# Designing a nanobody against shikimate kinase

Target, shikimate kinase from Mobiluncus mulieris: MMASHLALVSLPGAHLVDLARLLGERSGWPVIEVHEAADLLKADLTQPGIWVLPSNILETPVANRVEEFQVEGGRLIFVSMTWEDSWKAATAGMAPHESGLPWRATYRQLARERMRCLRKLADSEVSGNGTLAEVADRIEAEFGGKPV

Starting nanobody (VHH): QVQLVESGGGLVQAGGSLRLSCAVSGRTSNSFVIGWFRQAPGKEREFVAGIVLFDDSPYVADSAKGRFTISRDNAKNSVYLQMDSLKPEDTALYYCAALDIFRSPRGYSADGYDYWGQGTQVTVSS

The site centres on a target helix bearing Trp103, Thr106, Tyr107, Leu110 and Arg114. All three of the nanobody's binding loops, the CDRs, reach it. In CDR3, the binder's Phe102 lies among the target's Pro12, Tyr107, Leu110, Ala111 and Arg114, while the binder's Arg103 forms a salt bridge with target Glu36.

Every structure and binding effect here comes from computation, not experiment. Numbering runs sequentially along each chain, without an antibody scheme. Each mutant is built on and compared with the baseline, the best design so far.

## The CDR2 loop

Q: What do F54Y and P58S do together in CDR2?

A: Predicted binding is essentially unchanged, so neither is kept. The binder's Phe54 rests on target Leu110 and Glu113, whereas Tyr54 rests on Gln109 and Leu110. Position 58 has no lasting target contact as proline or serine, and the binder's Tyr59 loses its hydrogen bond to target Thr106. These shifts have no clear net effect.

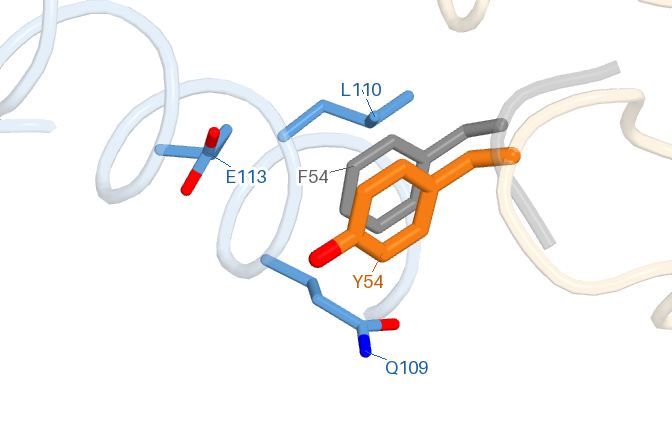
F54Y beside target Gln109, Leu110 and Glu113, with the old side chain in gray, the new one in orange and target residues in blue. Each close-up shows one of several predicted models, with close polar atoms joined by dashes; the text follows the consensus of the predictions, so the two can differ.

Q: What about S57A, in the same loop?

A: The mutant is predicted to bind about as well as the baseline, which stays. Neither serine nor alanine holds a contact with the target here, so the lost hydroxyl has no apparent job at the interface.

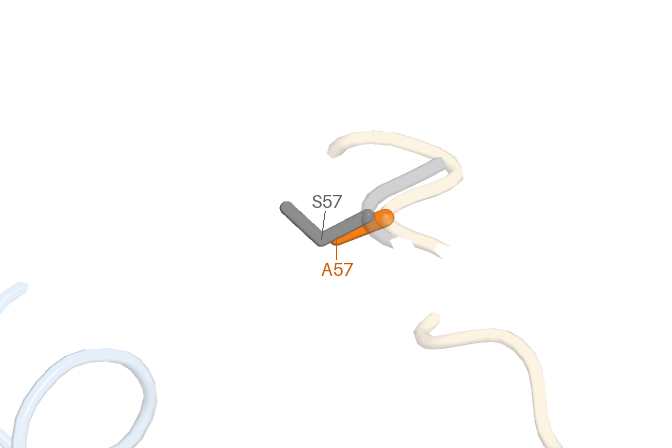
S57A, with no target residue near enough to be drawn.

Q: How does F54Y fare alone?

A: It leaves predicted binding much the same and is not adopted. Tyr54 lies against target Leu110 and Glu113, just as phenylalanine does. The ring seems to do the work, with the added hydroxyl merely tolerated.

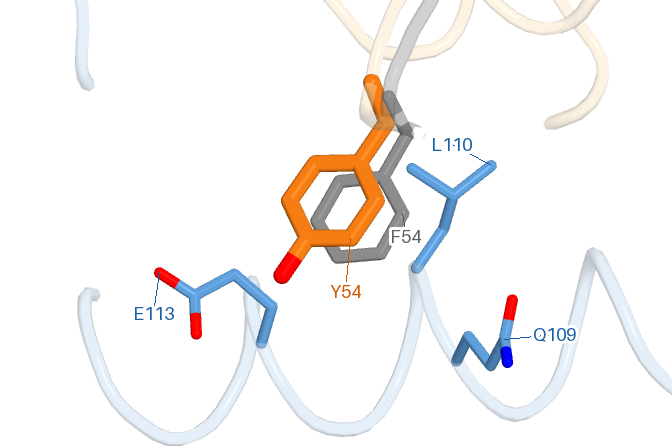
F54Y with target Gln109, Leu110 and Glu113.

## Around the target's Trp103

Q: What happens when G107Y gives this CDR3 position a side chain?

A: The model finds no real change in binding, and glycine stays. The binder's Gly107 only grazes target Trp103, while tyrosine packs against it. However, the binder's Pro105 loses contact with target Trp87, so one gain may be offset by one loss.

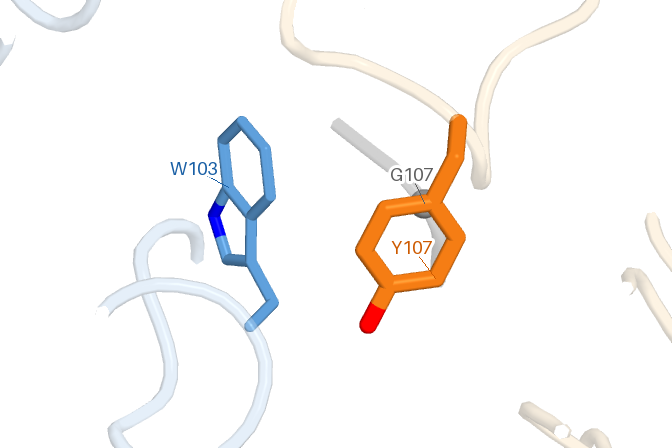
G107Y next to target Trp103.

Q: And G107M, a flexible side chain at the same place?

A: Predicted binding is again unchanged, as is the baseline. Methionine also reaches target Trp103, but the binder's Pro105 leaves target Trp87 and its Ser31 leaves target Leu110. With either side chain, filling this space brings no net benefit.

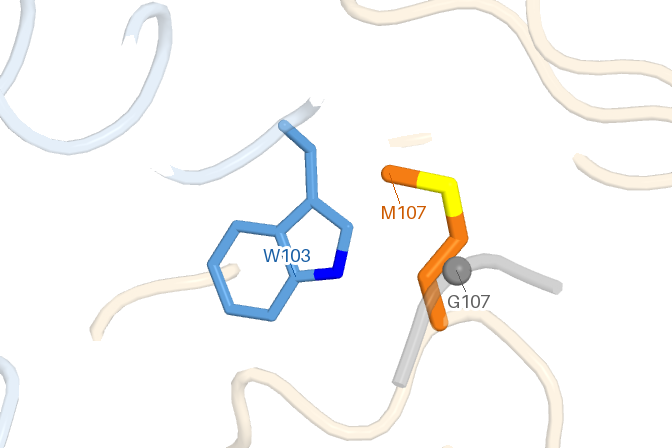
G107M next to target Trp103.

Q: What is the effect of V33F in CDR1?

A: It is predicted to improve binding and becomes the new baseline. Valine and phenylalanine both touch target Trp103, but an aromatic ring offers the tryptophan a broader surface. The binder's Ile101 also gains target Leu110 and its Phe102 gains target Leu11, although Ser31 loses Leu110. The larger residue may help seat CDR3 against this hydrophobic patch.

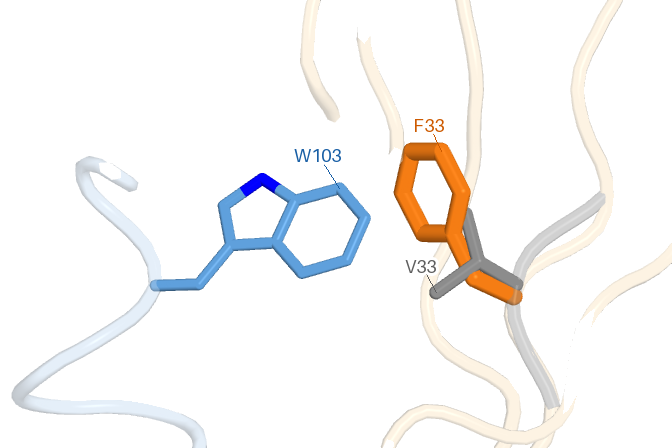
V33F beside target Trp103.

Q: Does I101L, an exchange of isomers in CDR3, make a difference?

A: The mutant is predicted to bind worse, so isoleucine is retained. The binder's Ile101 spans target Trp103, Tyr107 and Leu110. Leucine loses Tyr107, and a new contact between binder Phe54 and target Gln109 does not compensate. As the isomers are similarly hydrophobic, the branching point of the side chain probably matters.

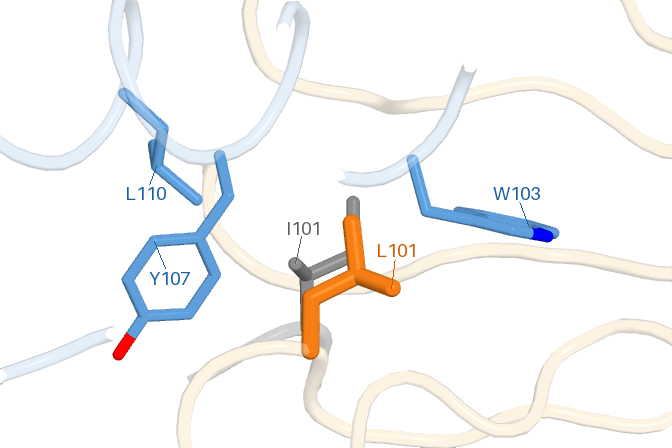
I101L among target Trp103, Tyr107 and Leu110.

Q: What does P105V do further along CDR3?

A: It is predicted to stabilize the complex and joins the baseline. The binder's Pro105 touches target Trp87, Ala90 and Met94. Valine keeps Ala90 and Met94 and trades Trp87 for Tyr107, while binder Phe54 picks up target Gln109. A small branched side chain may fit this nonpolar recess better, and removing proline's ring may also let the loop adjust.

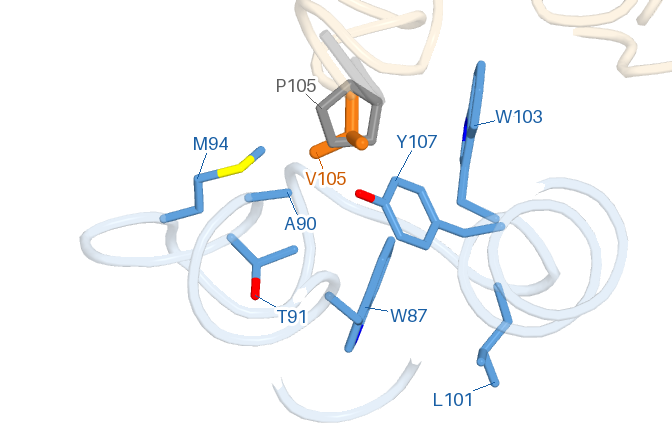
P105V amid target Trp87, Ala90, Thr91, Met94, Leu101, Trp103 and Tyr107.

## The flanks of CDR1 and CDR3

Q: How does a mutant with R27Y in CDR1 and S109D in CDR3 perform?

A: Predicted binding is improved, and both substitutions are carried forward. The binder's Arg27 only brushes target Ala37, Ala38, Asn56 and Val62. Tyr27 packs against Ala37, Asn56, Glu59, Thr60, Pro61 and Val62, and hydrogen bonds to the backbone of Asn56 and Glu59. Binder position 109 makes no steady contact before or after.

Elsewhere, binder Asn30 gains a hydrogen bond to target Arg114 and binder Tyr115 gains one to target Glu36, while binder Asp114 comes close to the like charge of Glu36. The contacts point toward Tyr27, but this pair alone cannot apportion the credit.

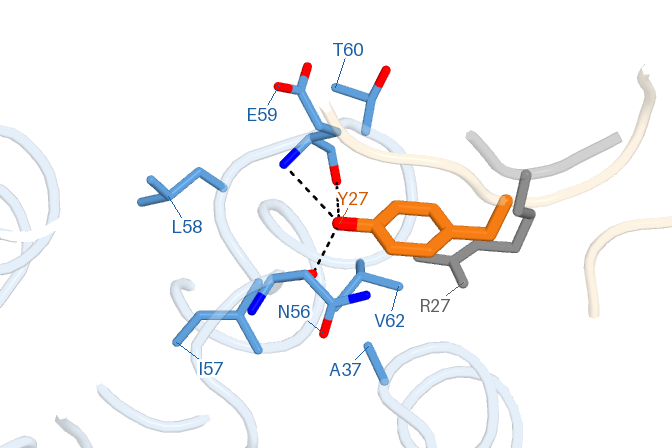
R27Y with target Ala37, Asn56, Ile57, Leu58, Glu59, Thr60 and Val62.

Q: What follows from Y27V, which puts a small aliphatic residue there?

A: This substitution is predicted to impair binding and is dropped. Valine keeps none of tyrosine's packing or backbone hydrogen bonds. The hydrogen bonds from binder Asn30 and Tyr115 vanish too, as does the close approach of binder Asp114 to target Glu36. Tyr27 appears to anchor this whole flank.

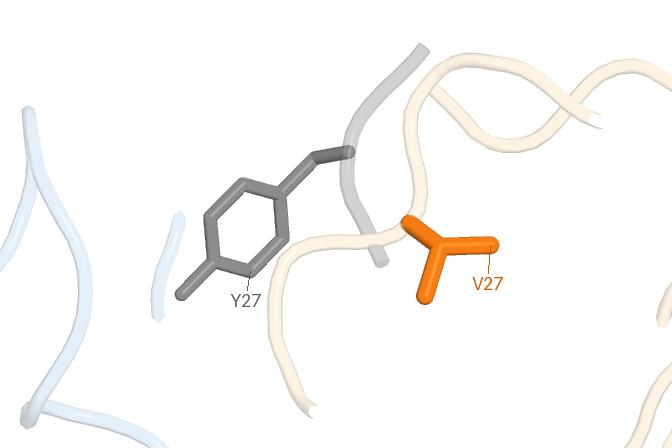
Y27V, with the old binder laid onto the new pose and no target residue close enough to draw.

Q: What does Y115T do at the end of CDR3?

A: By the model, the mutant is about as likely to bind as the baseline, so Tyr115 stays. Threonine loses tyrosine's hydrogen bond to target Glu36, and binder Tyr59 loses contact with target Trp103. Binder Asp114 also no longer sits near Glu36. Either the hydrogen bond is worth little or reduced repulsion balances the losses.

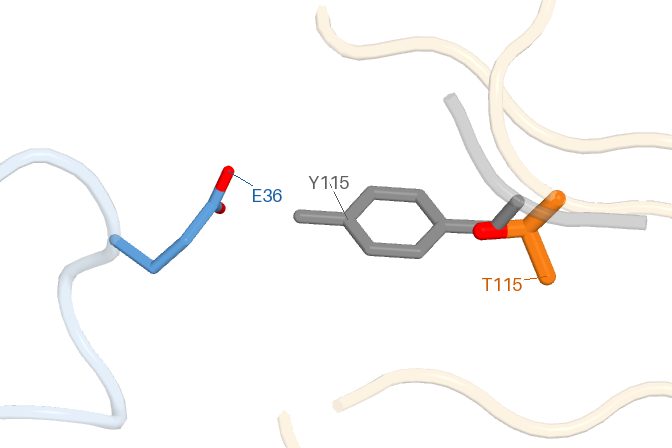
Y115T near target Glu36.

Q: How about R106K, which keeps the positive charge in CDR3?

A: Predicted binding holds level, and arginine remains. Both side chains lie against target Met94, a contact that either aliphatic stem can plausibly supply. Binder Asp114 again loses its proximity to target Glu36, without a clear benefit.

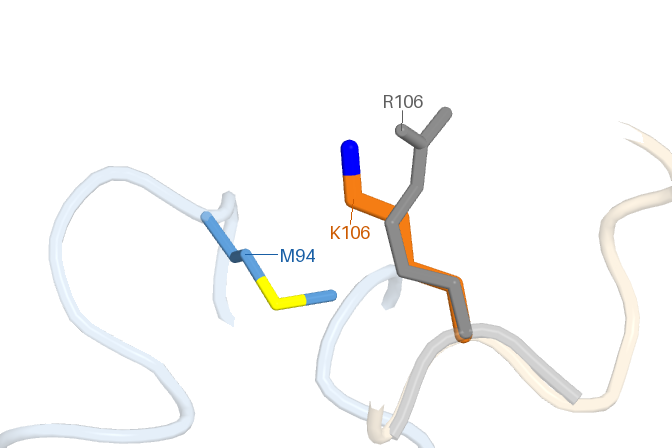
R106K beside target Met94.

## The helical face and the neighbouring loops

Q: What is the result of F54P in CDR2?

A: Predicted binding is reduced, so Phe54 is kept. In the baseline its ring covers target Gln109, Leu110 and Glu113, whereas proline scarcely reaches Leu110. Binder Ile101 also loses Leu110, and binder Asp114 is no longer near target Glu36. Proline is probably too short to cover this stretch of helix, and it may constrain the loop.

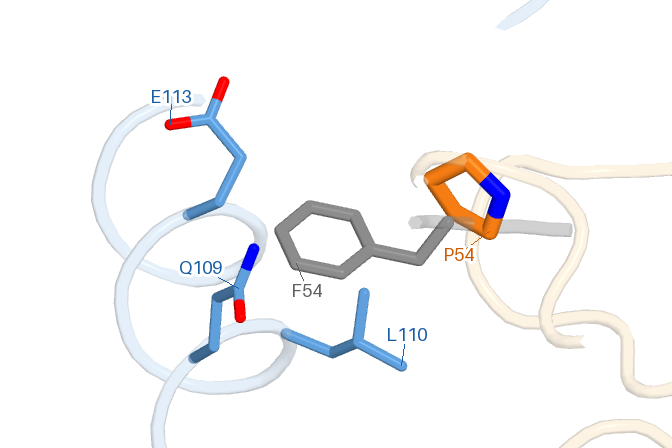
F54P with target Gln109, Leu110 and Glu113.

Q: What happens when Y108F removes a hydroxyl from CDR3?

A: The predicted effect on binding is neutral, and the substitution is not taken up. The binder's Tyr108 by now only skims target Pro102, while phenylalanine packs against Pro102 and Trp103. As at binder position 107, extra contact on this side of the tryptophan does not bring a gain.

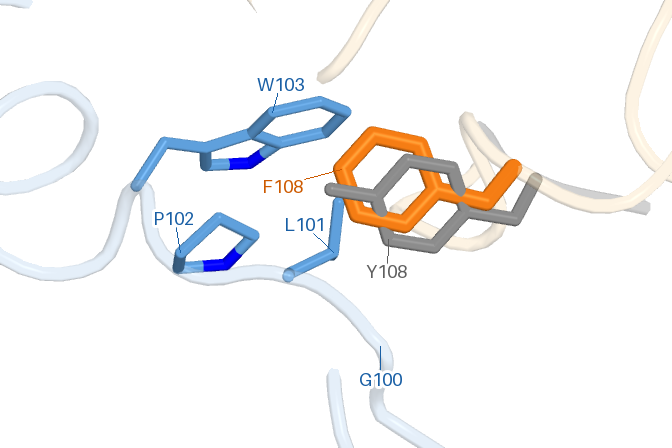
Y108F near target Gly100, Leu101, Pro102 and Trp103.

Q: How does F33L compare with the baseline in CDR1?

A: It is less likely to bind, by the model, and is set aside. Leucine still touches target Trp103. Binder Asp55 even gains a hydrogen bond to target Thr106, and binder Val105 gains target Trp87 and Leu101. However, binder Tyr27 loses target Ala37 and Asn56, including the backbone hydrogen bond to Asn56. Since phenylalanine outperforms both valine and leucine, its broad ring may help set how the nanobody sits.

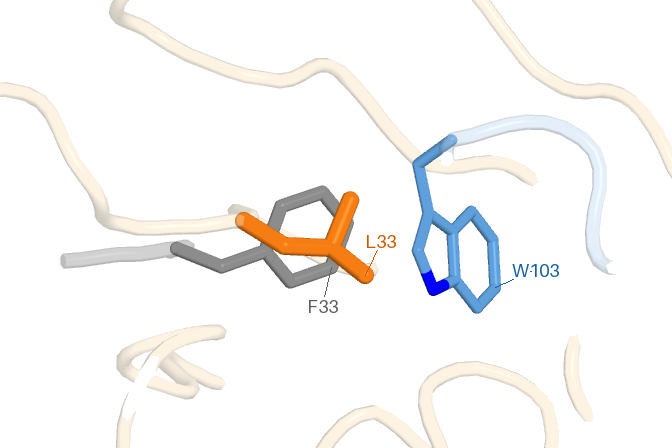
F33L beside target Trp103.

Q: What does F54M, with its long hydrophobic side chain, do in CDR2?

A: The mutant is predicted to bind far worse, and the baseline stands. Methionine keeps target Gln109 and Leu110 but loses Glu113. Binder Val105 gains target Trp87, while binder Tyr27 loses the same contacts as with F33L. These changes do not fully explain so large a drop. Taken together, the substitutions at position 54 suggest a preference for a flat aromatic ring.

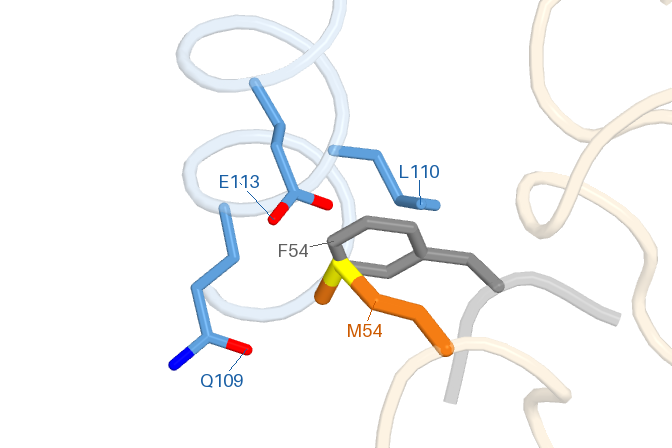
F54M with target Gln109, Leu110 and Glu113.

Q: What about Y27F, which keeps the ring in CDR1 without its hydroxyl?

A: It is predicted to destabilize the complex, so tyrosine stays. Phe27 holds no steady contact with the target, and the hydrogen bonds from binder Asn30 and Tyr115 are lost with it. The hydroxyl probably secures the ring by bonding to the backbone of the target loop.

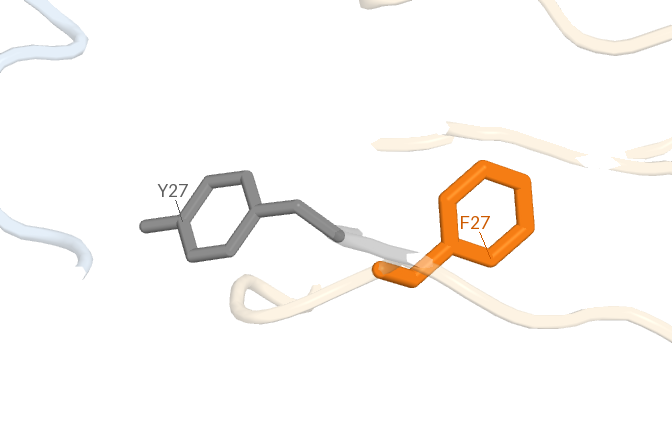
Y27F, with the old binder overlaid on the new pose and no target residue within drawing range.

Q: And Y27L at the same position?

A: Predicted binding is reduced, and leucine is not kept. It retains none of tyrosine's contacts, and binder Tyr115 loses its hydrogen bond to target Glu36. Valine, phenylalanine and leucine all fall short with Asp109 still present, which supports a specific role for Tyr27. Whether S109D contributes anything remains untested.

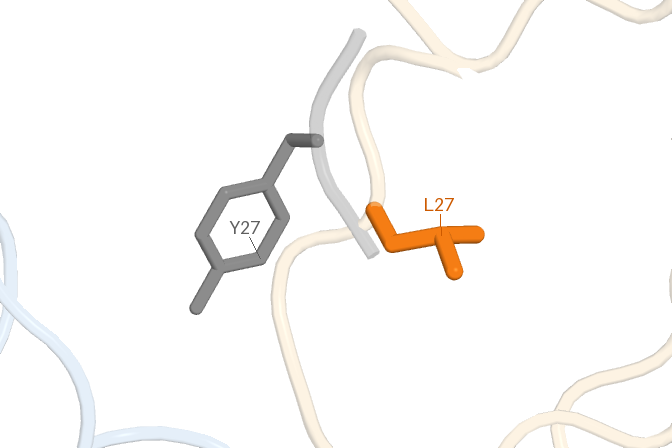
Y27L, with the old binder superposed on the new pose and no target residue near enough to show.

## The whole interface

The best design carries R27Y, V33F, P105V and S109D. It is predicted to bind far better than the starting nanobody, and its interface is modelled with confidence.

Final sequence: QVQLVESGGGLVQAGGSLRLSCAVSGYTSNSFFIGWFRQAPGKEREFVAGIVLFDDSPYVADSAKGRFTISRDNAKNSVYLQMDSLKPEDTALYYCAALDIFRSVRGYDADGYDYWGQGTQVTVSS

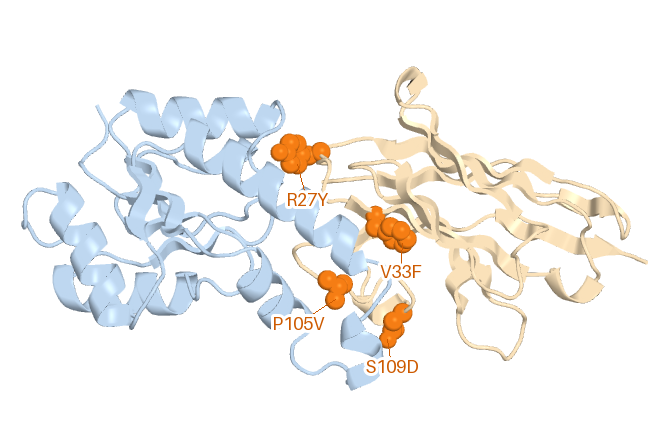
The final complex, with the target in pale blue, the binder in pale orange and the side chains that differ from the start as orange spheres.

## What this target wants from a binder

The predictions favor well-shaped hydrophobic packing along the target helix from Trp103 to Arg114. On the binder, that means phenylalanine at 33 against Trp103, an aromatic ring at 54 over Leu110, and isoleucine at 101 across Trp103, Tyr107 and Leu110. Valine is preferred to proline at binder position 105, beside target Ala90, Met94 and Tyr107. The binder's Phe102 and Arg103 keep their hydrophobic packing and salt bridge respectively, but neither is varied, so their importance is inferred from contacts alone.

The predictions also favor tyrosine at binder position 27, where it combines packing with backbone hydrogen bonds to the target loop around Asn56 and Glu59. The substitutions tried at binder positions 57, 58, 106, 107, 108 and 115 make little difference, even when they add contacts.

The choices to avoid on the binder are purely hydrophobic replacements for Tyr27, leucine at 33 or 101, and proline or especially methionine at 54. Several of these look conservative, yet predicted binding to this target appears to turn on a ring, a branch point or a single hydroxyl.